The target is a MarR family transcriptional regulator from Actinomycetes.

Target sequence (residues written without a prefix): MLAVRTLARVSRVLERSTAELNLAHYRVLSAIAGGDARASRVAQRLALGRPAISAAVDALTKRGLVVRSDVDGDQRATALSLTPLGERLLAETEAEMVARVGALAGRTPDPEQVLRVLGWLGPAIDELVAEHLASR

Starting antibody Fv (heavy chain H: and light chain L:, each numbered sequentially): VH: EVQLQQSGAELVRPGALVKLSCKASGFIFKFRIIHWVKQRPEQGLELIGWINAYNGKSIYDPKFQDKASITADTSSNTAYLQLSSLTSEDTAVYYCARREIGYLDYWGQGTTLTVSS VL: DIKMTQSPSSMSASLGESVTITCKASRDITFGFSWYQQKPWKSPKTLIYYSKNLMDGVPSRFSGSGSGQDYSLTISSLESDDTATYYCLQSSLGSSTFGSGTKLELK

Predicted structure:
Amino acid sequence: MLAVRTLARVSRVLERSTAELNLAHYRVLSAIAGGDARASRVAQRLALGRPAISAAVDALTKRGLVVRSDVDGDQRATALSLTPLGERLLAETEAEMVARVGALAGRTPDPEQVLRVLGWLGPAIDELVAEHLASR
Amino acid sequence: EVQLQQSGAELVRPGALVKLSCKASGFIFKFRIIHWVKQRPEQGLELIGWINAYNGKSIYDPKFQDKASITADTSSNTAYLQLSSLTSEDTAVYYCARREIGYLDYWGQGTTLTVSS
Amino acid sequence: DIKMTQSPSSMSASLGESVTITCKASRDITFGFSWYQQKPWKSPKTLIYYSKNLMDGVPSRFSGSGSGQDYSLTISSLESDDTATYYCLQSSLGSSTFGSGTKLELK
Repeated sequence: MLAVRTLARVSRVLERSTAELNLAHYRVLSAIAGGDARASRVAQRLALGRPAISAAVDALTKRGLVVRSDVDGDQRATALSLTPLGERLLAETEAEMVARVGALAGRTPDPEQVLRVLGWLGPAIDELVAEHLASR
Repeated sequence: EVQLQQSGAELVRPGALVKLSCKASGFIFKFRIIHWVKQRPEQGLELIGWINAYNGKSIYDPKFQDKASITADTSSNTAYLQLSSLTSEDTAVYYCARREIGYLDYWGQGTTLTVSS
Repeated sequence: DIKMTQSPSSMSASLGESVTITCKASRDITFGFSWYQQKPWKSPKTLIYYSKNLMDGVPSRFSGSGSGQDYSLTISSLESDDTATYYCLQSSLGSSTFGSGTKLELK
């Protein structure tokens, strides 16, 4: 119970970053920057439906953070990339999130252990997401 | 105690390349952002750029995009500023500073760079 | 990008006077606004963050105020130790910009 409540509270700390980029939009930008050039790959990585991804991409495009382009001759395939403003806003958001996590860890008796343990959750989350997608 | 210890003064010729260092102590370096700031003689402060030590991502003010390269080595808790194709316009004091959320909270002592023929 | 107009560029004042330095942004600042003091041959020192919050160890005669586009730093009861150049910094996601500085000298 303590671990669950703590994780929920950590999530609120990250959400208090800024009004410039919410976590849902942050995740979309991060996926595009990481090489997921297609909306379908972004949807798969984030375990989100097409309407949710389409809405996020539309909002980010209107803000000048993402651009769409057609893949040669295939109008069903849309390539996504970040604009220079999109790259800067993503980097600033990550910097702020890193600082908040670092500040939390620094208030614990063993900051390095806290951060190492959190790092172990990444692969486990990836496996759960992959299993979820395979069952659909 | 938070400290940012910068490398010593440099005297270099035009066209050369220089690498300045900023060694951090008293905090967890890889979870912090380090800014580099330029100040020409009797001039104001200019942001060069910054690095996220966690992921190695560097962001530059457009004026410095083709002049500066910012890197970090988490094994030595050191940030670096590399300046290329030096001219007299690069003669300045260079500061590193740690970013808190929305401001710079600790500053290095500065490194004087002189570019002279 | 957000342009910062800091004024005055320099000023002289007497001990015990109150002085005000201003910074005006070309757009509303939505994240961070801070003030720095730099004495000759020294690195900058952070005075105020989030527009009005004093850093630990900063005397209470320093105060900051402002929101939106307009920000000010006030030094009440000026002391000789306050001779310095003062800079503002706006910090918004995507950019940060220093003001041009205000050199404060005692008469």

All structures and binding effects described here are computed, not measured.

## Candidate 1

Q: What do H:Ile28Leu, H:Asn52Leu and L:Leu93Asn do to the starting design?

A: Predicted affinity is about unchanged, so the start remains the working design. H:Leu52 settles against Ala95 and Val98, but H:Leu28 only grazes Pro111, and H:Tyr54 leaves Val98. L:Asn93 trades leucine's contacts with Thr18, Glu20, Leu89 and Glu92 for a backbone hydrogen bond to Glu20. Gains and losses may cancel.

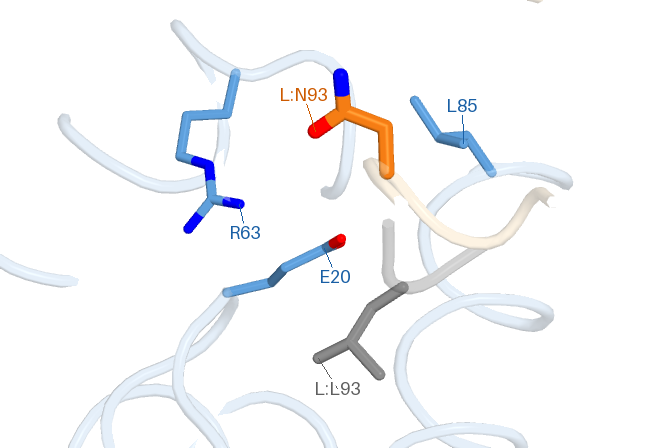
L:Leu93Asn near Glu20, Arg63 and Leu85, with the old binder laid onto the new pose (old side chain gray, new orange, target residues blue). These views use one predicted model apiece and draw its polar contacts as dashes; the description keeps to bonds found in a majority of the models.

## Candidate 2

Q: How do H:Phe31Ile, H:Arg32His and H:Ile59Leu fare?

A: The calculation disfavors them and yields no reliable pose. In the working design, H:Phe31 of CDR-H1 lies against Val98, Gly102 and Leu115, H:Arg32 brushes Val98, and H:Ile59 meets Ala91. Isoleucine may cover that nonpolar patch less well than a flat ring.

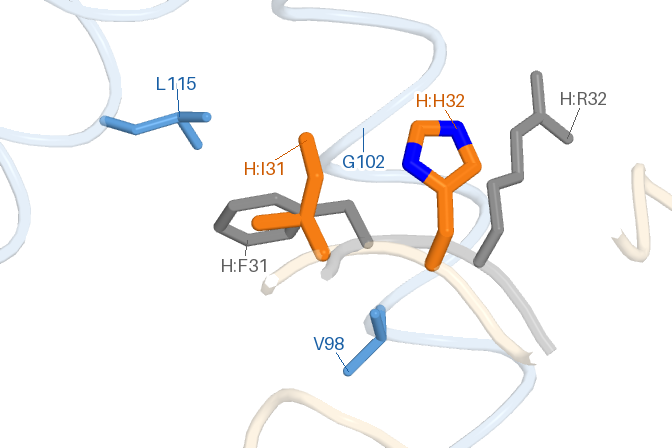
H:Phe31Ile and H:Arg32His with Val98, Gly102 and Leu115.

## Candidate 3

Q: What about H:Asn52Phe, H:Arg99Trp and L:Leu93Asn?

A: This is a poorer predicted binder, and its placement is uncertain. Tryptophan cannot keep the salt bridge from H:Arg99, in CDR-H3, to Glu92, which is one plausible cost. The bulky ring at H:52 could also contribute, whereas L:Asn93 was tolerated in candidate 1.

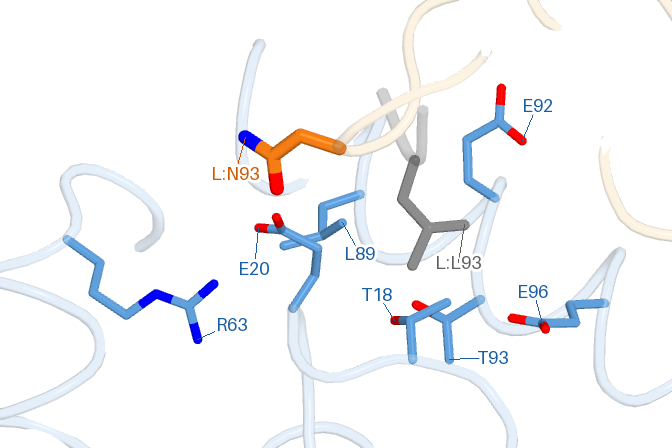
L:Leu93Asn near Thr18, Glu20, Leu89 and Glu92, with the variant laid onto the earlier pose.

## Candidate 4

Q: What happens with H:Ile33Met, H:Arg99Trp and L:Ser95Thr?

A: Predicted affinity falls, and no dependable pose emerges. H:Ile33 rested on Ala95, and L:Ser95 only skimmed Glu92. Those replacements are chemically mild, so suspicion again falls on losing the positive charge at H:99, though that change is not tested alone.

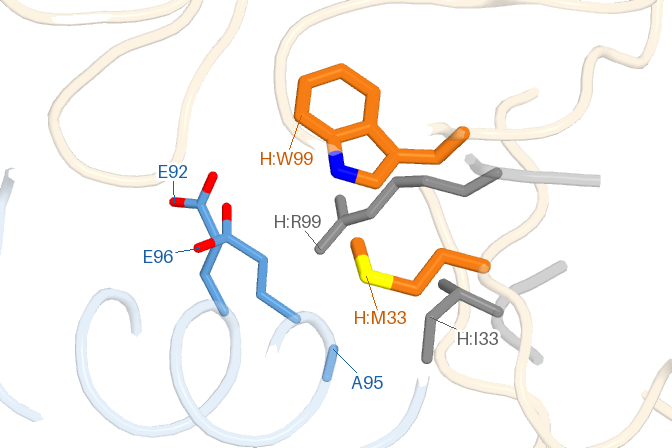
H:Arg99Trp and H:Ile33Met with Glu92, Ala95 and Glu96.

## Candidate 5

Q: How does the calculation treat H:Phe31Asp, H:Arg32Thr and H:Ile33Arg?

A: They are disfavored, with the binding geometry unresolved. Charged groups replace the hydrophobic side chains that covered Val98, Leu115 and Ala95. Burying a charge against a nonpolar surface is generally costly and may be the trouble here.

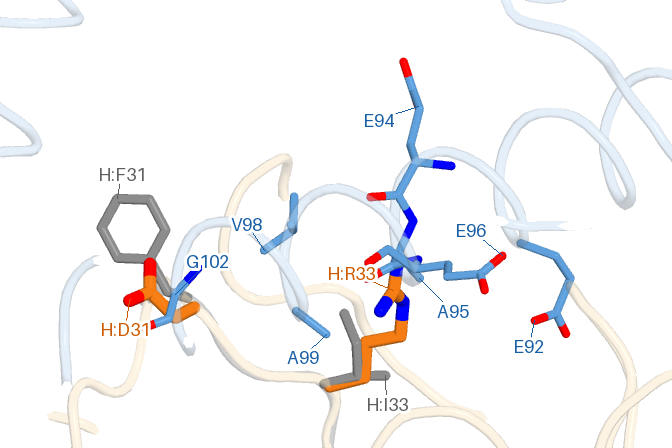
H:Phe31Asp and H:Ile33Arg near Ala95, Val98 and Gly102, with the variant laid onto the earlier pose.

## Candidate 6

Q: What comes of H:Tyr54Phe, L:Thr30Val and L:Gly94Leu?

A: The result is a poorer predicted binder that cannot be placed with confidence. H:Tyr54, on Val98, and L:Thr30, near Glu20, each lose a hydroxyl. L:Gly94 in CDR-L3 sat just beside Arg88 and Glu92, where a leucine may lack room.

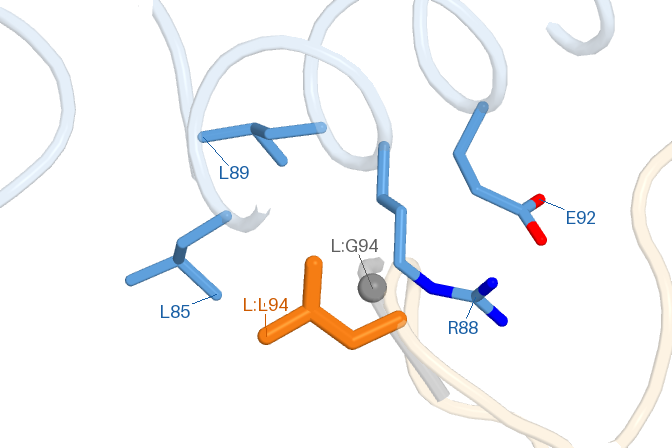
L:Gly94Leu with Leu85, Arg88, Leu89 and Glu92.

## Candidate 7

Q: What is the effect of H:Ile33Met, H:Gly102Lys and L:Leu93Asn?

A: Predicted affinity rises sharply, and this becomes the working design. H:Gly102 had no stable contact, whereas the lysine forms salt bridges with Glu20, Glu92 and Glu96. H:Met33 keeps the Ala95 contact, and L:Asn93 hydrogen-bonds to Arg63 and, through backbone, to Glu20. H:Arg99 also gains a bridge to Glu96. Positive charge in this acidic cluster is the likeliest explanation, though the replacements arrive together.

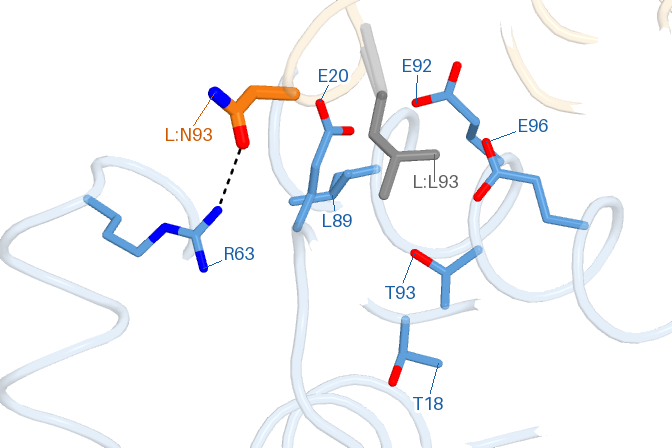
L:Leu93Asn with Thr18, Glu20, Arg63, Leu89 and Glu92.

## Candidate 8

Q: What follows from H:Phe31Lys, L:Ser91Phe and L:Gly94Ala?

A: The calculation strongly disfavors them, offering no trustworthy pose. H:31 swaps its ring for a charge at the nonpolar patch, and L:91 gains bulk near Glu20. L:Gly94 now makes backbone hydrogen bonds with Arg88 and Glu92, an arrangement that even a methyl group might disturb.

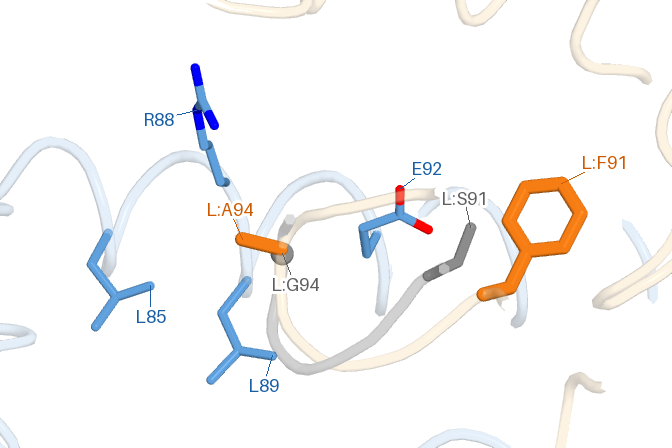
L:Gly94Ala and L:Ser91Phe with Leu85, Arg88, Leu89 and Glu92.

## Candidate 9

Q: Where do H:Lys102Asn, L:Thr30Lys and L:Gly94Lys lead?

A: To a much poorer predicted binder, with no settled pose. Neutral asparagine cannot make the salt bridges of H:Lys102. The hydroxyl of L:Thr30, which hydrogen-bonds to Glu20 in the working design, is gone, as is the glycine beside Arg88. Lysines added elsewhere do not compensate, suggesting that the charge's location matters.

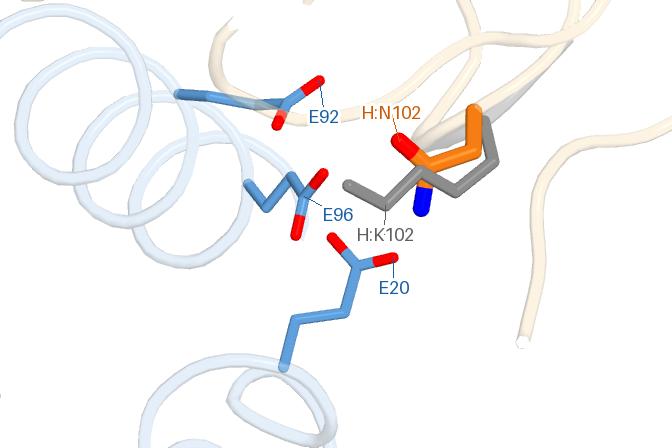
H:Lys102Asn near Glu20, Glu92 and Glu96, with the variant laid onto the earlier pose.

## Candidate 10

Q: And H:Arg32Glu, H:Lys102Gly and L:Gly94Ala?

A: Predicted affinity falls steeply, and the complex is not reliably modelled. H:Arg32 had no lasting contact to lose. The likelier costs are removing the lysine from the glutamate cluster and altering L:Gly94 again.

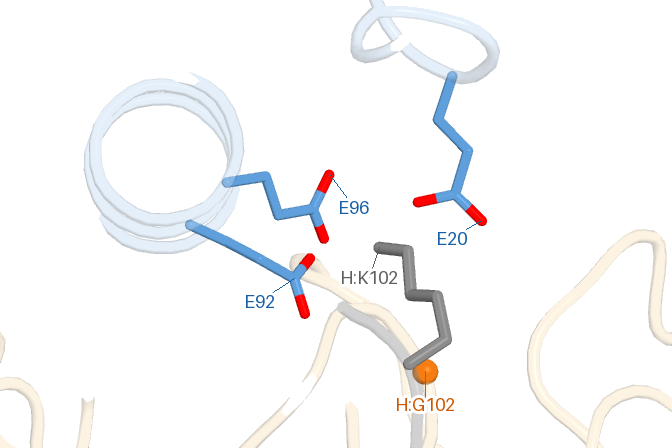
H:Lys102Gly near Glu20, Glu92 and Glu96, with the variant laid onto the earlier pose.

## Candidate 11

Q: How do H:Phe31His, H:Tyr54Phe and H:Arg99Pro compare with the working design?

A: They are heavily disfavored by the calculation. H:His31 still meets Gly102 and Leu115 but loses Val98, which H:Phe54 continues to touch. H:Pro99 gives up arginine's salt bridges to Glu92 and Glu96 and may also distort the loop. Keeping H:Lys102 is not enough to offset these changes.

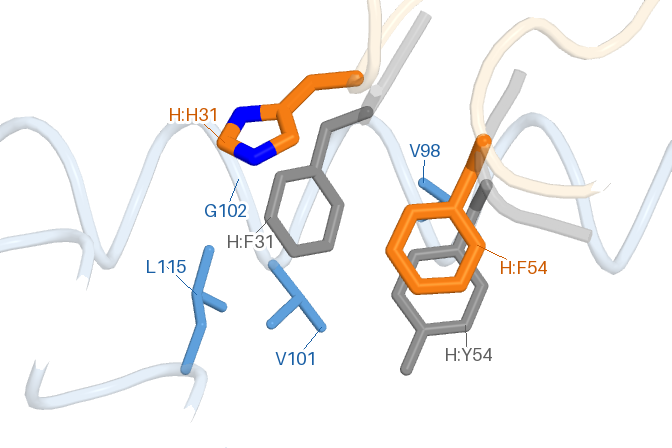
H:Phe31His and H:Tyr54Phe with Val98, Val101, Gly102 and Leu115.

## Candidate 12

Q: What changes with H:Lys30Tyr, H:Lys57Tyr and L:Thr30Asn?

A: This candidate is a poorer predicted binder. H:Tyr30 finds no steady partner, H:Tyr57 simply keeps the Ala91 contact, and L:Asn30 loses threonine's hydrogen bond to Glu20. H:Arg99 also drops its bridge to Glu96. New nonpolar contacts elsewhere, with Ala99, Val101 and Leu115, apparently do not repay these losses.

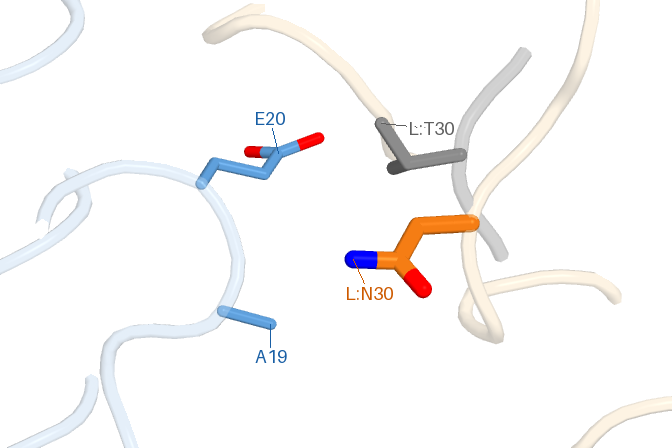
L:Thr30Asn with Ala19 and Glu20.

## Candidate 13

Q: What do H:Ile101Val, H:Lys102Gly and L:Ser92His bring?

A: A large fall in predicted affinity. H:Val101 stays on Glu96 and L:His92 gains a hydrogen bond to Glu20, but H:Gly102 leaves the glutamates without their lysine. L:Thr30 also loses Glu20, and L:Asp1 its salt bridge with Arg88. The lost lysine, shared with candidates 9 and 10, is the leading suspect.

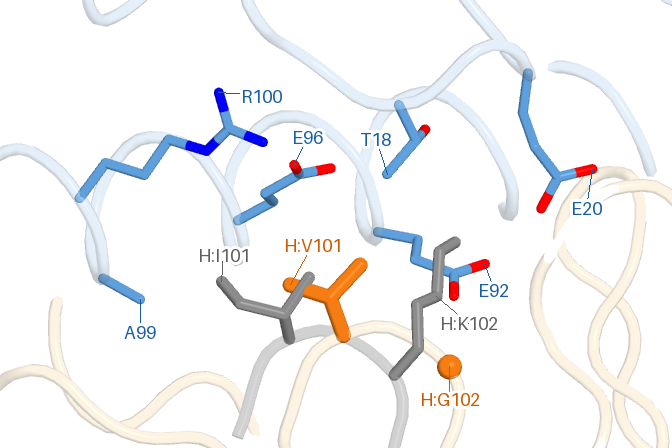
H:Lys102Gly and H:Ile101Val with Glu20, Glu92, Glu96 and Arg100.

## Candidate 14

Q: How do H:Ile101Lys, L:Ser92Trp and L:Ser96Asn turn out?

A: The calculation favors them, and they all enter the working design. L:Trp92 lies against Glu20 and Arg63, where serine only grazed Glu20. L:Asn96 adds a hydrogen bond to Glu92, and L:Asn93 reaches the Arg63 backbone. These light-chain gains may outweigh the drawbacks: H:Lys101 gives up the Glu96 contact and sits near the like-charged Arg100, while H:Arg99 loses its Glu96 bridge.

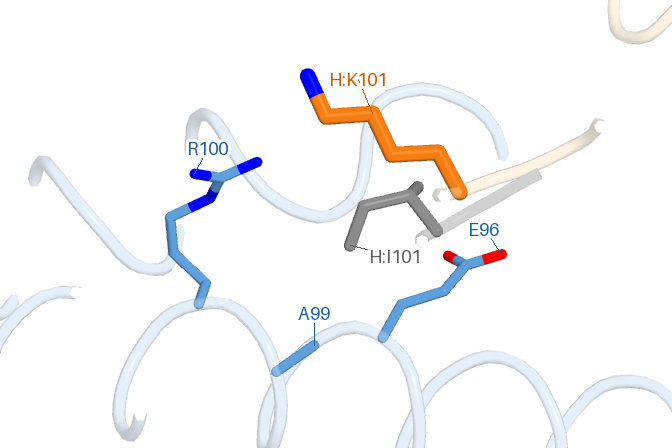
H:Ile101Lys with Glu96, Ala99 and Arg100.

## Candidate 15

Q: What results from H:Phe31His, H:Trp50Leu and L:Gly94Asn?

A: A far poorer predicted binder, whose pose is in doubt. The ring on the Val98 patch becomes more polar, the broad CDR-H2 tryptophan over Ala91 and Glu92 shrinks, and the glycine whose backbone bonds to Arg88 gains a side chain. Any of these could be responsible.

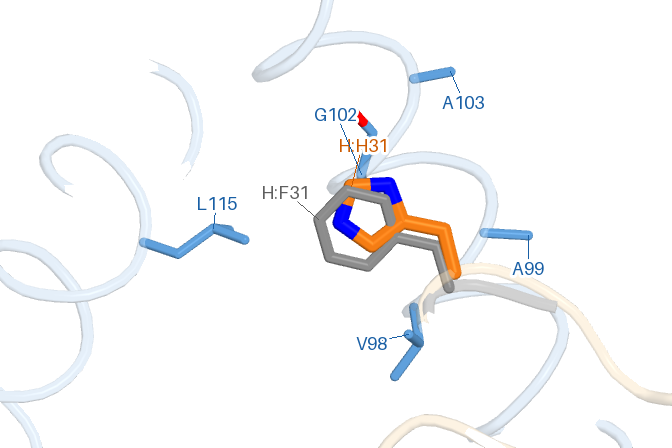
H:Phe31His near Val98, Gly102 and Leu115, with the variant laid onto the earlier pose.

## Candidate 16

Q: What do H:Asn52Leu, H:Arg99Lys and L:Phe31Val do?

A: Predicted affinity rises, and the working design takes them on. H:Leu52 extends asparagine's Ala95 contact to Val98, and L:Val31 meets Glu20 where phenylalanine met Ala19. Elsewhere, H:Arg32 reaches Ala99 and H:Lys101 hydrogen-bonds to the Arg16 backbone. H:Lys99 keeps its charge but only brushes Glu92, so the salt bridge there is dispensable in this setting. H:Leu52 also appeared in candidate 1 without a net gain, so it cannot take the credit alone.

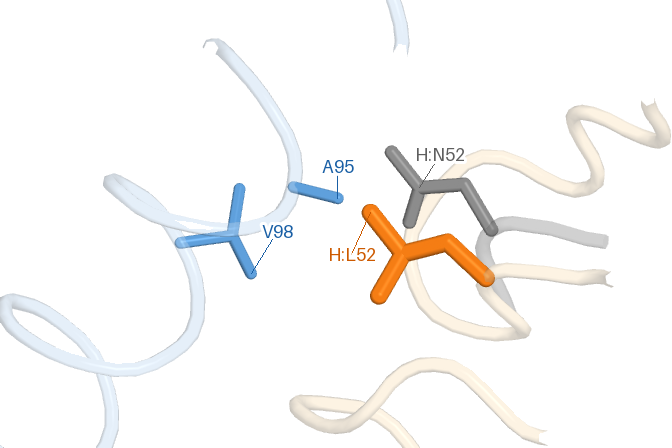
H:Asn52Leu with Ala95 and Val98.

## The resulting design

Candidate 16 is the best overall, a far better predicted binder than the start, with a confidently modelled interface. It combines the replacements of candidates 7, 14 and 16.

Final sequence: VH: EVQLQQSGAELVRPGALVKLSCKASGFIFKFRMIHWVKQRPEQGLELIGWILAYNGKSIYDPKFQDKASITADTSSNTAYLQLSSLTSEDTAVYYCARKEKKYLDYWGQGTTLTVSS VL: DIKMTQSPSSMSASLGESVTITCKASRDITVGFSWYQQKPWKSPKTLIYYSKNLMDGVPSRFSGSGSGQDYSLTISSLESDDTATYYCLQSWNGSNTFGSGTKLELK

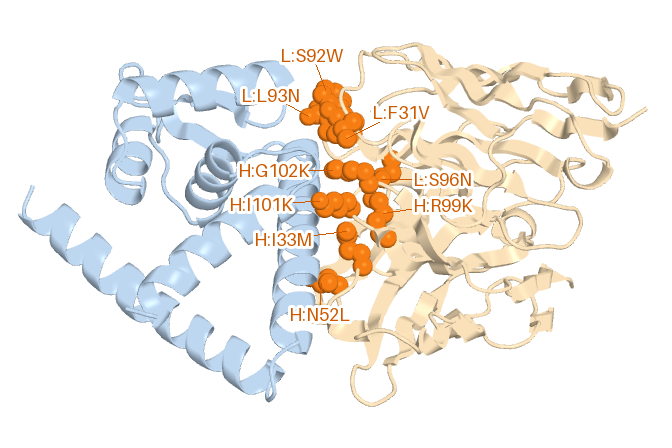
The whole final complex, with the target pale blue, the binder pale orange and side chains that differ from the start as orange spheres.

## What this target wants

Since replacements were always tried in groups, preferences at single positions are inferences.

The predictions most clearly favor lysine at H:102, bridging Glu20, Glu92 and Glu96. They also favor a positive residue at H:99, either arginine or lysine, over tryptophan or proline.

Along the helical surface from Ala91 to Gly102, and at nearby Leu115, they favor hydrophobic and aromatic cover: H:Phe31, H:Met33, H:Trp50, H:Leu52 and H:Tyr54. Around Glu20, Arg63, Arg88 and Glu92, they favor hydrogen-bonding partners, supplied by L:Trp92, L:Asn93, L:Asn96 and the backbone of L:Gly94. Salt bridges from H:Lys30 to Glu112 and from L:Asp1 to Arg88 complete the modelled interface.

The changes to avoid are removing the charge at H:99 or H:102, replacing H:Phe31, and adding a side chain at L:94. Every candidate that did any of these is disfavored by the calculation, as is every one that replaced L:Thr30 or H:Tyr54.